Designing a Nanobody Against TrmB

A tyrosine on a surface loop of the transcriptional regulator TrmB marks the site considered here, surrounded by charged and polar side chains and neighbouring strands. The binder is a nanobody, and both chains are numbered sequentially rather than by an antibody scheme. Every verdict on binding comes from a computed assessment of a modelled interface, with nothing measured.

Target sequence: MIDFACKEFEIDAVVKCSLNLTRADLQILKYFIENDEKYHTAENISTSLNFDLSTAQKTVKKLHEKQILIRLQSNLDGGGYVFVYKVKSKKEIKDIIMSTVQSWIRRLENELEIWADDK

Starting nanobody: QVQLAETGGGLVQPGGARTLSCAASESILSFIAVGWYRQAPGKPRELVAEINSGGKTSYGDSLKGRFTISRDNAANTVNLQMNNLAPEDTALYYCNAQRLVYDELESYWGQGTQVTVSS

Predicted complex (target, then binder):
Amino acid sequence: MIDFACKEFEIDAVVKCSLNLTRADLQILKYFIENDEKYHTAENISTSLNFDLSTAQKTVKKLHEKQILIRLQSNLDGGGYVFVYKVKSKKEIKDIIMSTVQSWIRRLENELEIWADDK
Amino acid sequence: QVQLAETGGGLVQPGGARTLSCAASESILSFIAVGWYRQAPGKPRELVAEINSGGKTSYGDSLKGRFTISRDNAANTVNLQMNNLAPEDTALYYCNAQRLVYDELESYWGQGTQVTVSS
């Protein structure tokens, strides 16, 4: 199953496949990991990696929803606010990936048992 | 220039407790996050604990439950309570603070305070 979904067993391919990331999502995640002591805005990401702001915004929202990024609100001078994001540790990301794959395996086992027992 | 000063380091016996304090030259509420990192000899620097402007806390993977970060607004400090210390907690402990300045996230570091856990 994983061989068909993740053709290469290298770390980038595994992370991309397991978290259902686009190429842009993966590139942005790698930037976060390489700069893991800092918070970033979507605008910082857009500028640093030369993506449209809307692409960066969609990716940071997606990674936050997958619990890969911490999100905070930062108040702006003169009012308003912006979200800032920081990546969780590689150990935390590993645990999320492993939990996802294990859940998928348990669901696969259940479906195959049902299918095997069906008349 | 933002200055961070760490205090509270020193020698402690295994099983002991210690509180580190980080004082900032500006209000700690002006930062989006203030936290503690540590670096043992020959190891990369790692997150110990962080408290954000909203009071939410985050902890390093293996440090939860033994360490507690808190903010003292009256003293303008961010404190790290360390309990049940072990030799593997021996490290140089750094205060870190981050703030959005215009469109850039700025990161400020203290000089560090040594904590040594010895039998």
């Amino acid at each position: 199953m994983i061989d068909f979904a993740c053709k290469e067993f290298e770390i980038d391919a595994v992370v991309k496949c397991s978290l259902n990331l686009t190429r842009a999502d993966l590139q942005i995640l790698k930037y976060f990991i390489e700069n893991d002591e800092k918070y970033h805005t979507a605008e910082n990401i857009s500028t640093s990696l030369n993506f449209d702001l809307s692409t960066a915004q969609k990716t940071v929202k997606k990674l936050h929803e997958k619990q890969i990024l911490i999100r905070l609100q930062s108040n702006l001078d003169g009012g308003g606010y912006v979200f800032v994001y920081k990546v969780k540790s590689k150990k935390e990301i590993k645990d999320i990936i492993m939990s996802t794959v294990q859940s998928w395996i348990r669901r696969l086992e259940n479906e195959l048992e049902i299918w095997a027992d069906d008349k | 220039q933002v200055q961070l000063a760490e205090t509270g380091g020193g020698l402690v016996q295994p099983g002991g407790a210690r509180t580190l304090s980080c004082a900032a030259s500006e209000s700690i509420l002006s930062f989006i996050a203030v936290g503690w990192y540590r670096q043992a000899p020959g190891k990369p620097r790692e997150l110990v604990a962080e408290i954000n402007s909203g009071g939410k806390t985050s902890y390093g993977d293996s440090l939860k439950g033994r360490f507690t970060i808190s903010r003292d607004n009256a003293a303008n400090t961010v404190n790290l309570q360390m309990n049940n210390l072990a030799p593997e907690d021996t490290a140089l402990y750094y205060c870190n603070a981050q703030r959005l300045v215009y469109d850039e996230l700025e990161s400020y570091w203290g000089q560090g305070t040594q904590v040594t856990v010895s039998s």

Initially, the binder's Ile32, Ala33, Glu50 and Leu105 surround that tyrosine, target Tyr39. Binder Glu50 also forms a salt bridge with target Lys86, as does binder Arg45 with target Glu37. Every swap below is made in the binder, on the best design so far, beginning with the starting nanobody.

1. Problem: What follows from changing leucine 100 to glycine and aspartate 103 to threonine, both in CDR3? Leu100 grazes target Thr41, Ser74, Leu76 and Val82, while Asp103 brushes target Asn44. Solution: Predicted affinity is much lower, and no reliable binding arrangement emerges. Glycine may loosen the loop and remove useful nonpolar surface, but the swaps cannot be judged separately.

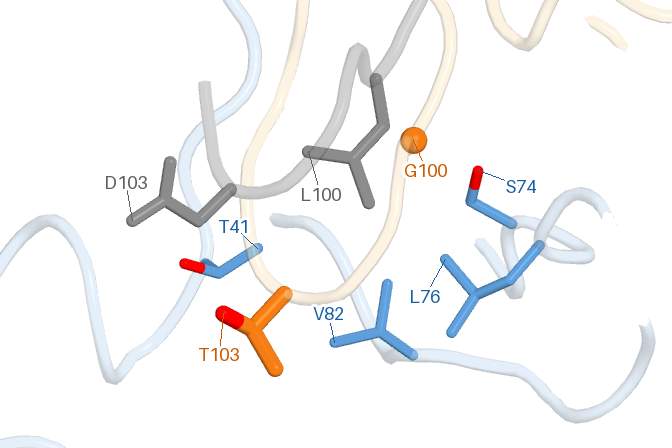
Leucine 100 to glycine and aspartate 103 to threonine near target Thr41, Ser74, Leu76 and Val82, with old side chains gray, new ones orange and target residues blue. Each close-up shows one of several predicted models, with close polar atoms joined by dashes; a bond that most other predictions lack is treated as absent in the text.

2. Problem: How does the binder fare with serine 53 to arginine and leucine 100 to isoleucine? Ser53, in CDR2, skims target Gln73, and Leu100 has the same light contacts as before. Solution: The variant underperforms badly in silico, and the model cannot place it confidently. Such slight original contacts do not explain the loss.

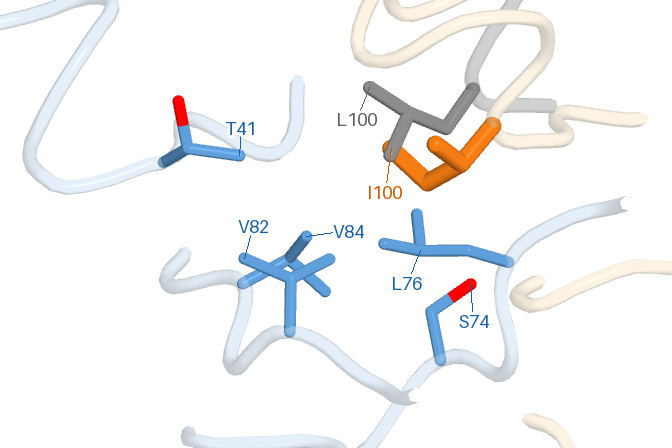
Leucine 100 to isoleucine, with target Thr41, Ser74, Leu76, Val82 and Val84.

3. Problem: Asn52 rests against target Leu72, and Leu100 lies loosely over the target's strands. What do asparagine 52 to tyrosine and leucine 100 to phenylalanine do? Solution: Together they are predicted to diminish binding. With no trustworthy complex to inspect, it is unclear which ring is poorly accommodated.

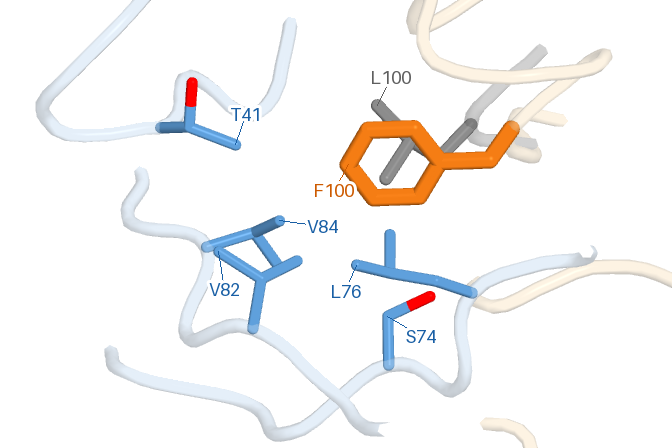
Leucine 100 to phenylalanine, with target Thr41, Ser74, Leu76, Val82 and Val84.

4. Problem: What is the effect of alanine 33 to leucine, glutamine 98 to isoleucine and leucine 100 to asparagine? Ala33 sits against target Tyr39, and Leu100 touches the site lightly. Gln98 hydrogen-bonds to the backbone of target Glu37 and Tyr39 and leans on Lys38. Solution: The set is predicted to be very harmful, and its placement is uncertain. Isoleucine cannot make glutamine's side-chain hydrogen bonds, and leucine may crowd target Tyr39.

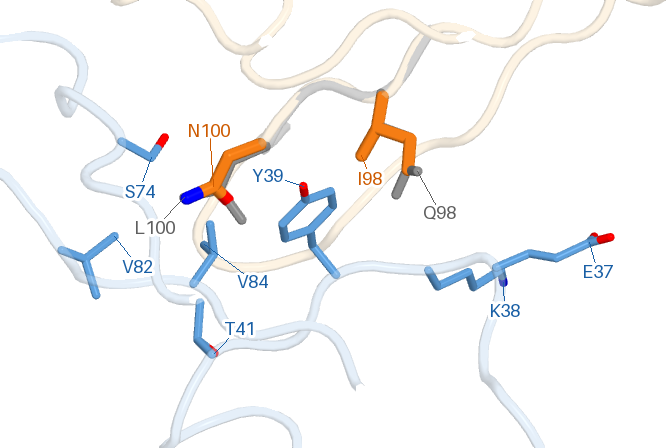
Glutamine 98 to isoleucine and leucine 100 to asparagine, overlaid on the earlier design's pose, with target Glu37, Lys38, Tyr39, Thr41, Ser74, Val82 and Val84.

5. Problem: Asn52 meets target Leu72, and Leu105 meets target Tyr39. How do asparagine 52 to lysine and leucine 105 to tyrosine compare? Solution: Predicted affinity is far lower, with no convincing docked arrangement. A charge beside the nonpolar target Leu72 could be costly, as could extra bulk at binder position 105.

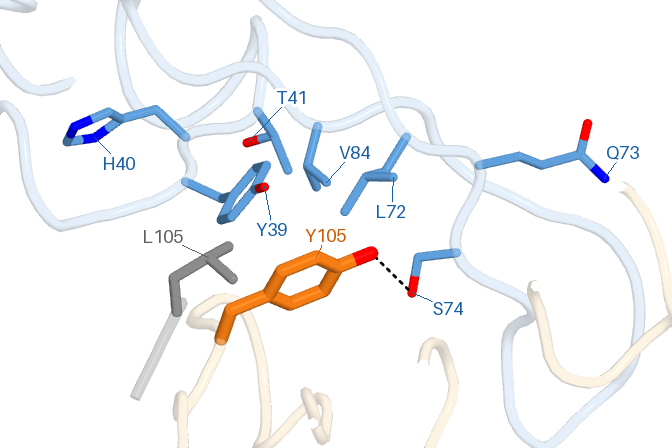
Leucine 105 to tyrosine, with target Tyr39, His40, Thr41, Leu72, Gln73, Ser74 and Val84.

6. Problem: Ile32 and Leu105 both press against target Tyr39. What happens with isoleucine 32 to methionine and leucine 105 to tyrosine? Solution: This pair is predicted to diminish binding greatly, and the model finds no dependable fit. Tyr105 is shared with the previous variant, which casts suspicion on it without isolating it.

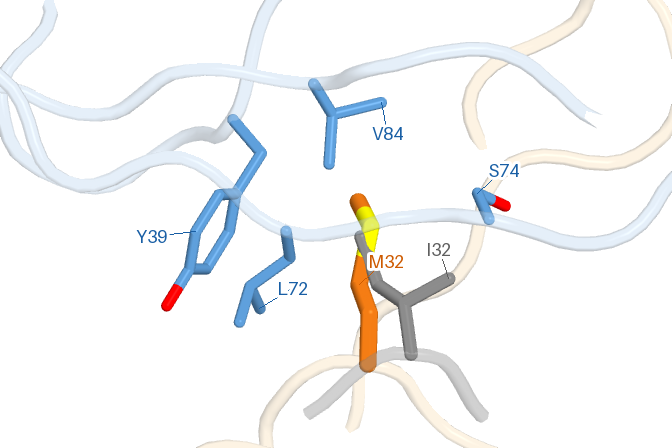
Isoleucine 32 to methionine, with target Tyr39, Leu72, Ser74 and Val84.

7. Problem: How does the design respond to leucine 100 to threonine and leucine 105 to asparagine? The first leucine grazes the target's strands, and the second lies against target Tyr39. Solution: It underperforms in silico. Thr100 contacts target Val84, Asn105 hydrogen-bonds to target His40 and the Tyr39 backbone, and Asp103 meets target Glu43. However, the framework loses hydrogen bonds from Tyr37 to target Lys86 and from Asp61 to target Ser89, along with contact with target Lys91. These losses may outweigh the gains.

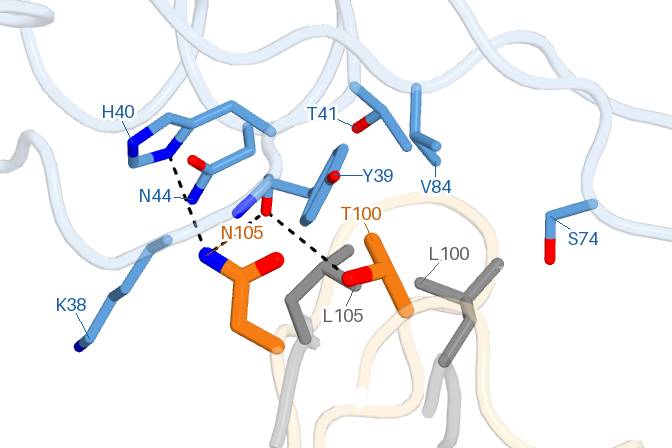
Leucine 105 to asparagine and leucine 100 to threonine, with target Lys38, Tyr39, His40, Thr41, Asn44, Ser74 and Val84.

8. Problem: What comes of glutamate 50 to aspartate, serine 53 to threonine and serine 58 to asparagine? Glu50 hydrogen-bonds to target Tyr39 and pairs with Lys86, while the serines brush target Gln73 and Ile70, respectively. Solution: Predicted affinity is much lower, and no credible complex appears. Aspartate keeps the charge but may be too short to reach both partners, although the other swaps could contribute.

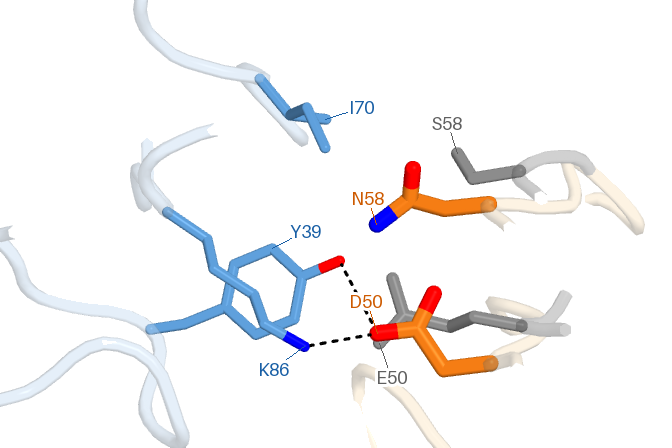
Glutamate 50 to aspartate and serine 58 to asparagine, with target Tyr39, Ile70 and Lys86.

9. Problem: Ser53 and Asp103 make only glancing contact with target Gln73 and Asn44, respectively. What do serine 53 to glutamine and aspartate 103 to arginine bring? Solution: They are predicted to boost binding, and both carry forward into the best design so far. Arg103 forms a salt bridge with target Glu43 and a backbone hydrogen bond to Asn44, while Gln53 remains peripheral. Replacing a negative charge with a positive one near a glutamate is the likeliest explanation.

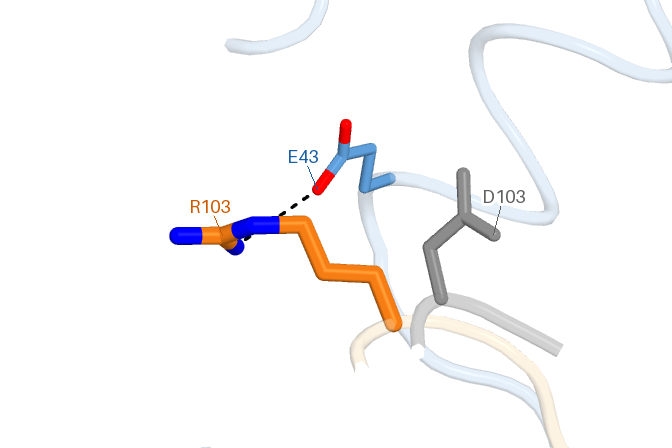
Aspartate 103 to arginine, with target Glu43.

10. Problem: What is the result of asparagine 52 to leucine and serine 58 to isoleucine? Asn52 rests on target Leu72, and Ser58 skims target Ile70. Solution: Predicted affinity is higher, so both swaps are kept. The contact partners stay the same, but nonpolar side chains now face nonpolar target residues. This probably lowers the cost of excluding water from the patch.

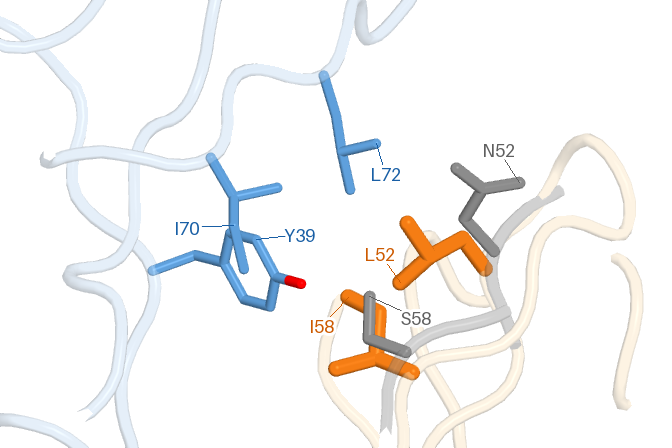
Asparagine 52 to leucine and serine 58 to isoleucine, with target Tyr39, Ile70 and Leu72.

11. Problem: Leu52, Leu100 and Leu105 now contact target Leu72, Ser74 and Tyr39, respectively. How do leucine 52 to tryptophan, leucine 100 to valine and leucine 105 to proline fare? Solution: The variant outperforms in silico and becomes the best design so far. Trp52 covers target Ile70 and Leu72 and hydrogen-bonds to Tyr39. Val100 meets target Ser74 and Val82, and Pro105 lies against target Thr41 and Asn44. Binder Ile32 shifts from target Tyr39 to Ser74, Gln98 from target Lys38 to Tyr39, and Arg103 reaches target Leu76. A closer overall fit seems responsible, with no single swap earning the credit.

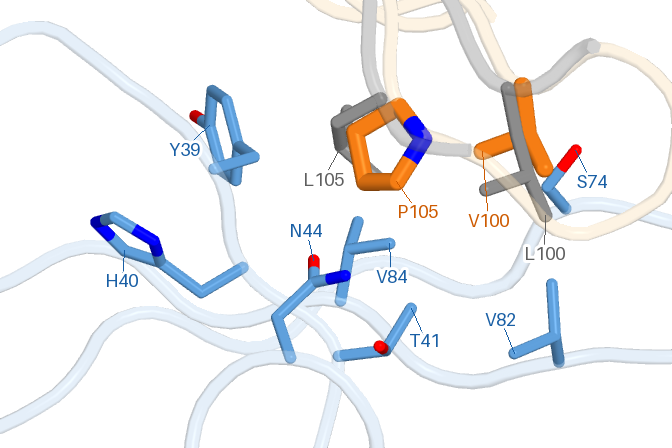
Leucine 105 to proline and leucine 100 to valine, with target Tyr39, His40, Thr41, Asn44, Ser74, Val82 and Val84.

12. Problem: Ala33 and Gln98 both touch target Tyr39, and Gln98 bonds to the backbone of that loop. What follows from alanine 33 to tryptophan and glutamine 98 to isoleucine? Solution: The pair is predicted to be severely harmful, leaving the binder without a reliable position. As in variant 4, crowding and lost hydrogen bonds are both plausible causes.

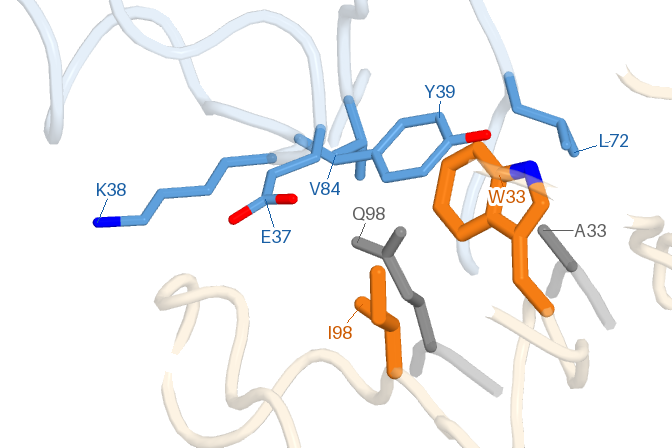
Alanine 33 to tryptophan and glutamine 98 to isoleucine, with target Glu37, Lys38, Tyr39, Leu72 and Val84.

13. Problem: What do isoleucine 58 to arginine, glutamate 104 to leucine and proline 105 to tyrosine do? Ile58 grazes target Ile70, Glu104 grazes target Asn44, and Pro105 sits on target Thr41 and Asn44. Solution: Predicted affinity is far lower. Arg58 contacts target Ile70 and pairs with Glu92, but comes close to the positive Lys86. Leu104 finds no steady partner, Tyr105 lies against target Lys38, and Val100 loses its hold on target Ser74 and Val82. Repulsion and a displaced CDR3 may outweigh the new salt bridge.

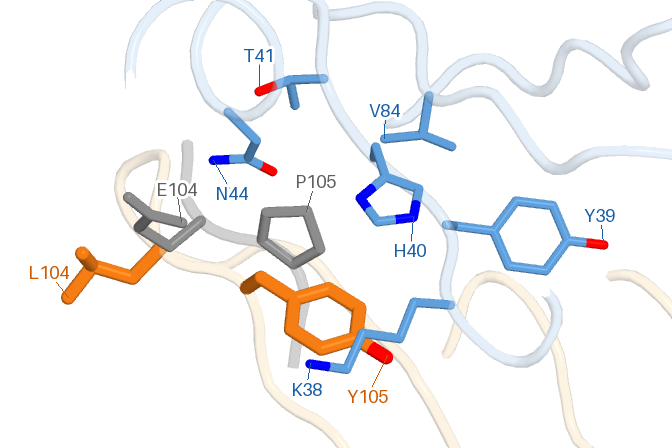
Proline 105 to tyrosine and glutamate 104 to leucine, with target Lys38, Tyr39, His40, Thr41, Asn44 and Val84.

14. Problem: Ala33 touches target Tyr39, while Trp52 bonds to it and covers target Ile70 and Leu72. How do alanine 33 to valine and tryptophan 52 to methionine compare? Solution: They are predicted to be harmless but offer no clear gain, so neither is kept. Val33 still contacts target Tyr39, Met52 retains only target Leu72, and Ile58 closes onto target Ile70. Nonpolar coverage may matter more here than tryptophan's hydrogen bond.

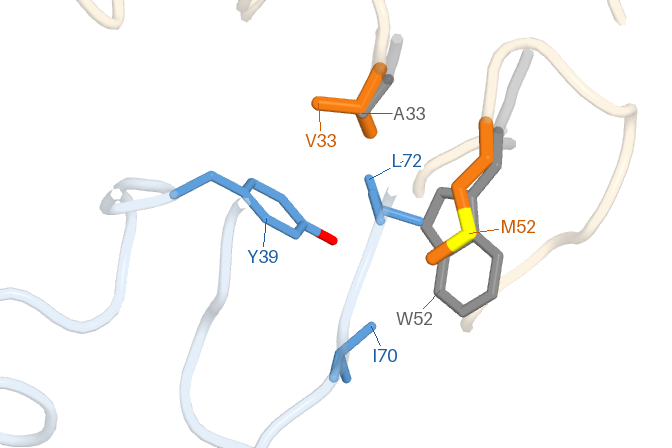
Tryptophan 52 to methionine and alanine 33 to valine, with target Tyr39, Ile70 and Leu72.

15. Problem: What is the effect of valine 100 to alanine and arginine 103 to histidine? Val100 contacts target Ser74 and Val82, while Arg103 pairs with target Glu43 and rests on Leu76. Solution: The variant underperforms by a wide margin in silico. Ala100 only brushes target Ser74 and Val84. His103 touches target Glu43 and makes a backbone hydrogen bond to Asn44, but the salt bridge is gone. Weaker packing and the lost charge pair probably both contribute.

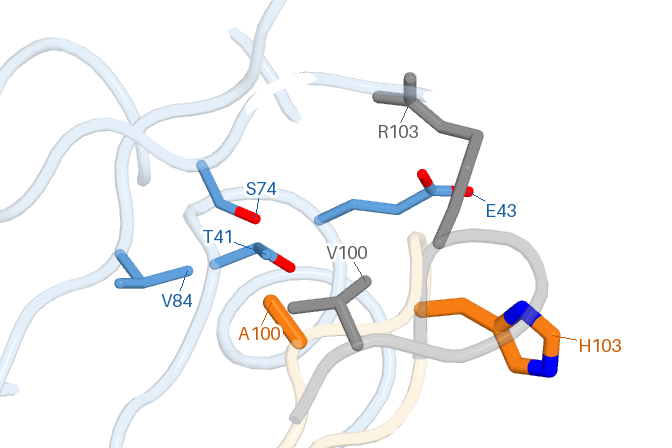
Arginine 103 to histidine and valine 100 to alanine, with the old binder overlaid on the new pose beside target Thr41, Glu43, Ser74 and Val84.

16. Problem: Ala33 lies against target Tyr39, and Arg103 engages target Glu43 and Leu76. What happens with alanine 33 to leucine and arginine 103 to phenylalanine? Solution: These swaps are predicted to diminish binding sharply. Leu33 still touches target Tyr39, while Phe103 contacts target Glu43, Leu76 and Val82 and makes a backbone hydrogen bond to Thr41. The added packing apparently cannot offset the missing salt bridge, possible crowding by Leu33, or both.

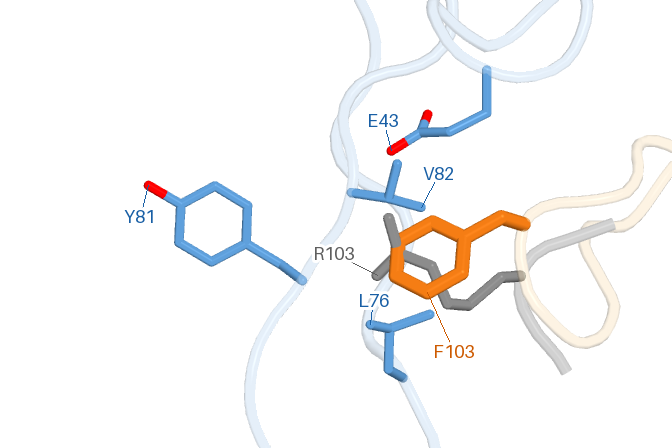
Arginine 103 to phenylalanine, with target Glu43, Leu76, Tyr81 and Val82.

17. Problem: How does the binder respond to tryptophan 52 to isoleucine and proline 105 to alanine? Trp52 engages target Tyr39, Ile70 and Leu72, and Pro105 rests on target Thr41 and Asn44. Solution: Predicted affinity is essentially unchanged, and the swaps are not adopted. Ile52 keeps target Leu72, while Ala105 touches target Tyr39 and makes a backbone hydrogen bond to Lys38. Binder Ile32 moves from target Ser74 onto Tyr39, Leu72 and Val84, perhaps compensating for the smaller side chains.

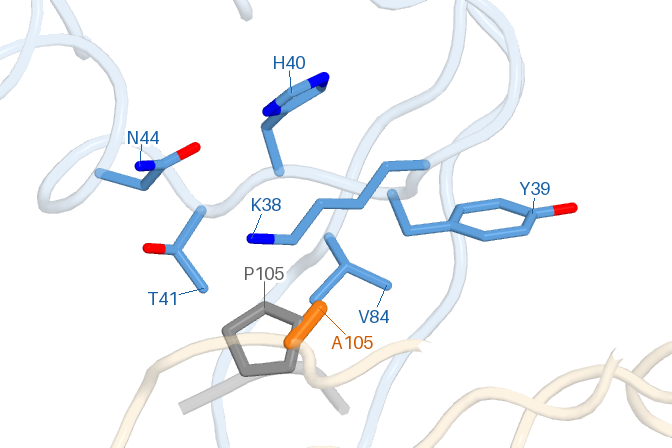
Proline 105 to alanine, with target Lys38, Tyr39, His40, Thr41, Asn44 and Val84.

The best design overall is variant 11, which carries Trp52, Gln53, Ile58, Val100, Arg103 and Pro105. Its predicted affinity is much higher than that of the starting nanobody, and its interface is modelled with confidence.

Final nanobody: QVQLAETGGGLVQPGGARTLSCAASESILSFIAVGWYRQAPGKPRELVAEIWQGGKTIYGDSLKGRFTISRDNAANTVNLQMNNLAPEDTALYYCNAQRVVYREPESYWGQGTQVTVSS

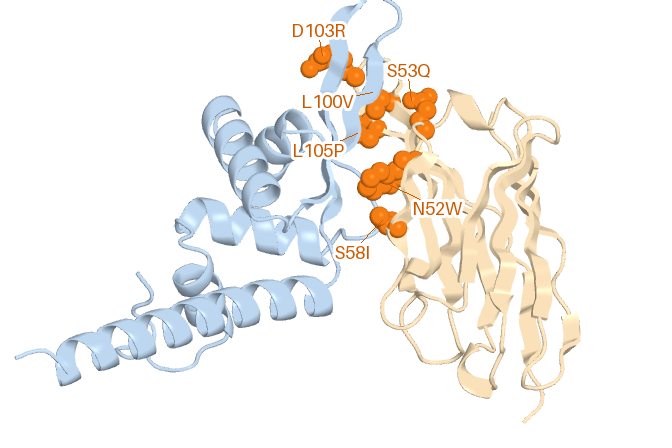
The whole final complex, with the target pale blue, the binder pale orange and the side chains that differ from the start shown as orange spheres.

The predictions favor a binder that holds the target's Tyr39 loop with a small side chain at position 33, hydrogen bonds from Gln98, and a Glu50 that reaches both target Tyr39 and Lys86. Binder Tyr37, Arg45 and Trp109 secure target Glu37, while binder Asp61 meets target Ser89 and Lys91. Beyond this core, the models prefer arginine at binder position 103 opposite target Glu43, and nonpolar side chains at 52 and 58 facing target Leu72 and Ile70. Leucine, tryptophan, methionine and isoleucine all appear workable at 52. Valine suits binder position 100 beside target Ser74 and Val82, and compact proline or alanine suits 105.

The predictions argue against leucine or tryptophan at binder position 33, tyrosine at 105, a positive charge at 58 near target Lys86, shortening Glu50, and giving up the polar interactions of Gln98 or Arg103. Because every variant combines swaps, each of these preferences remains an inference.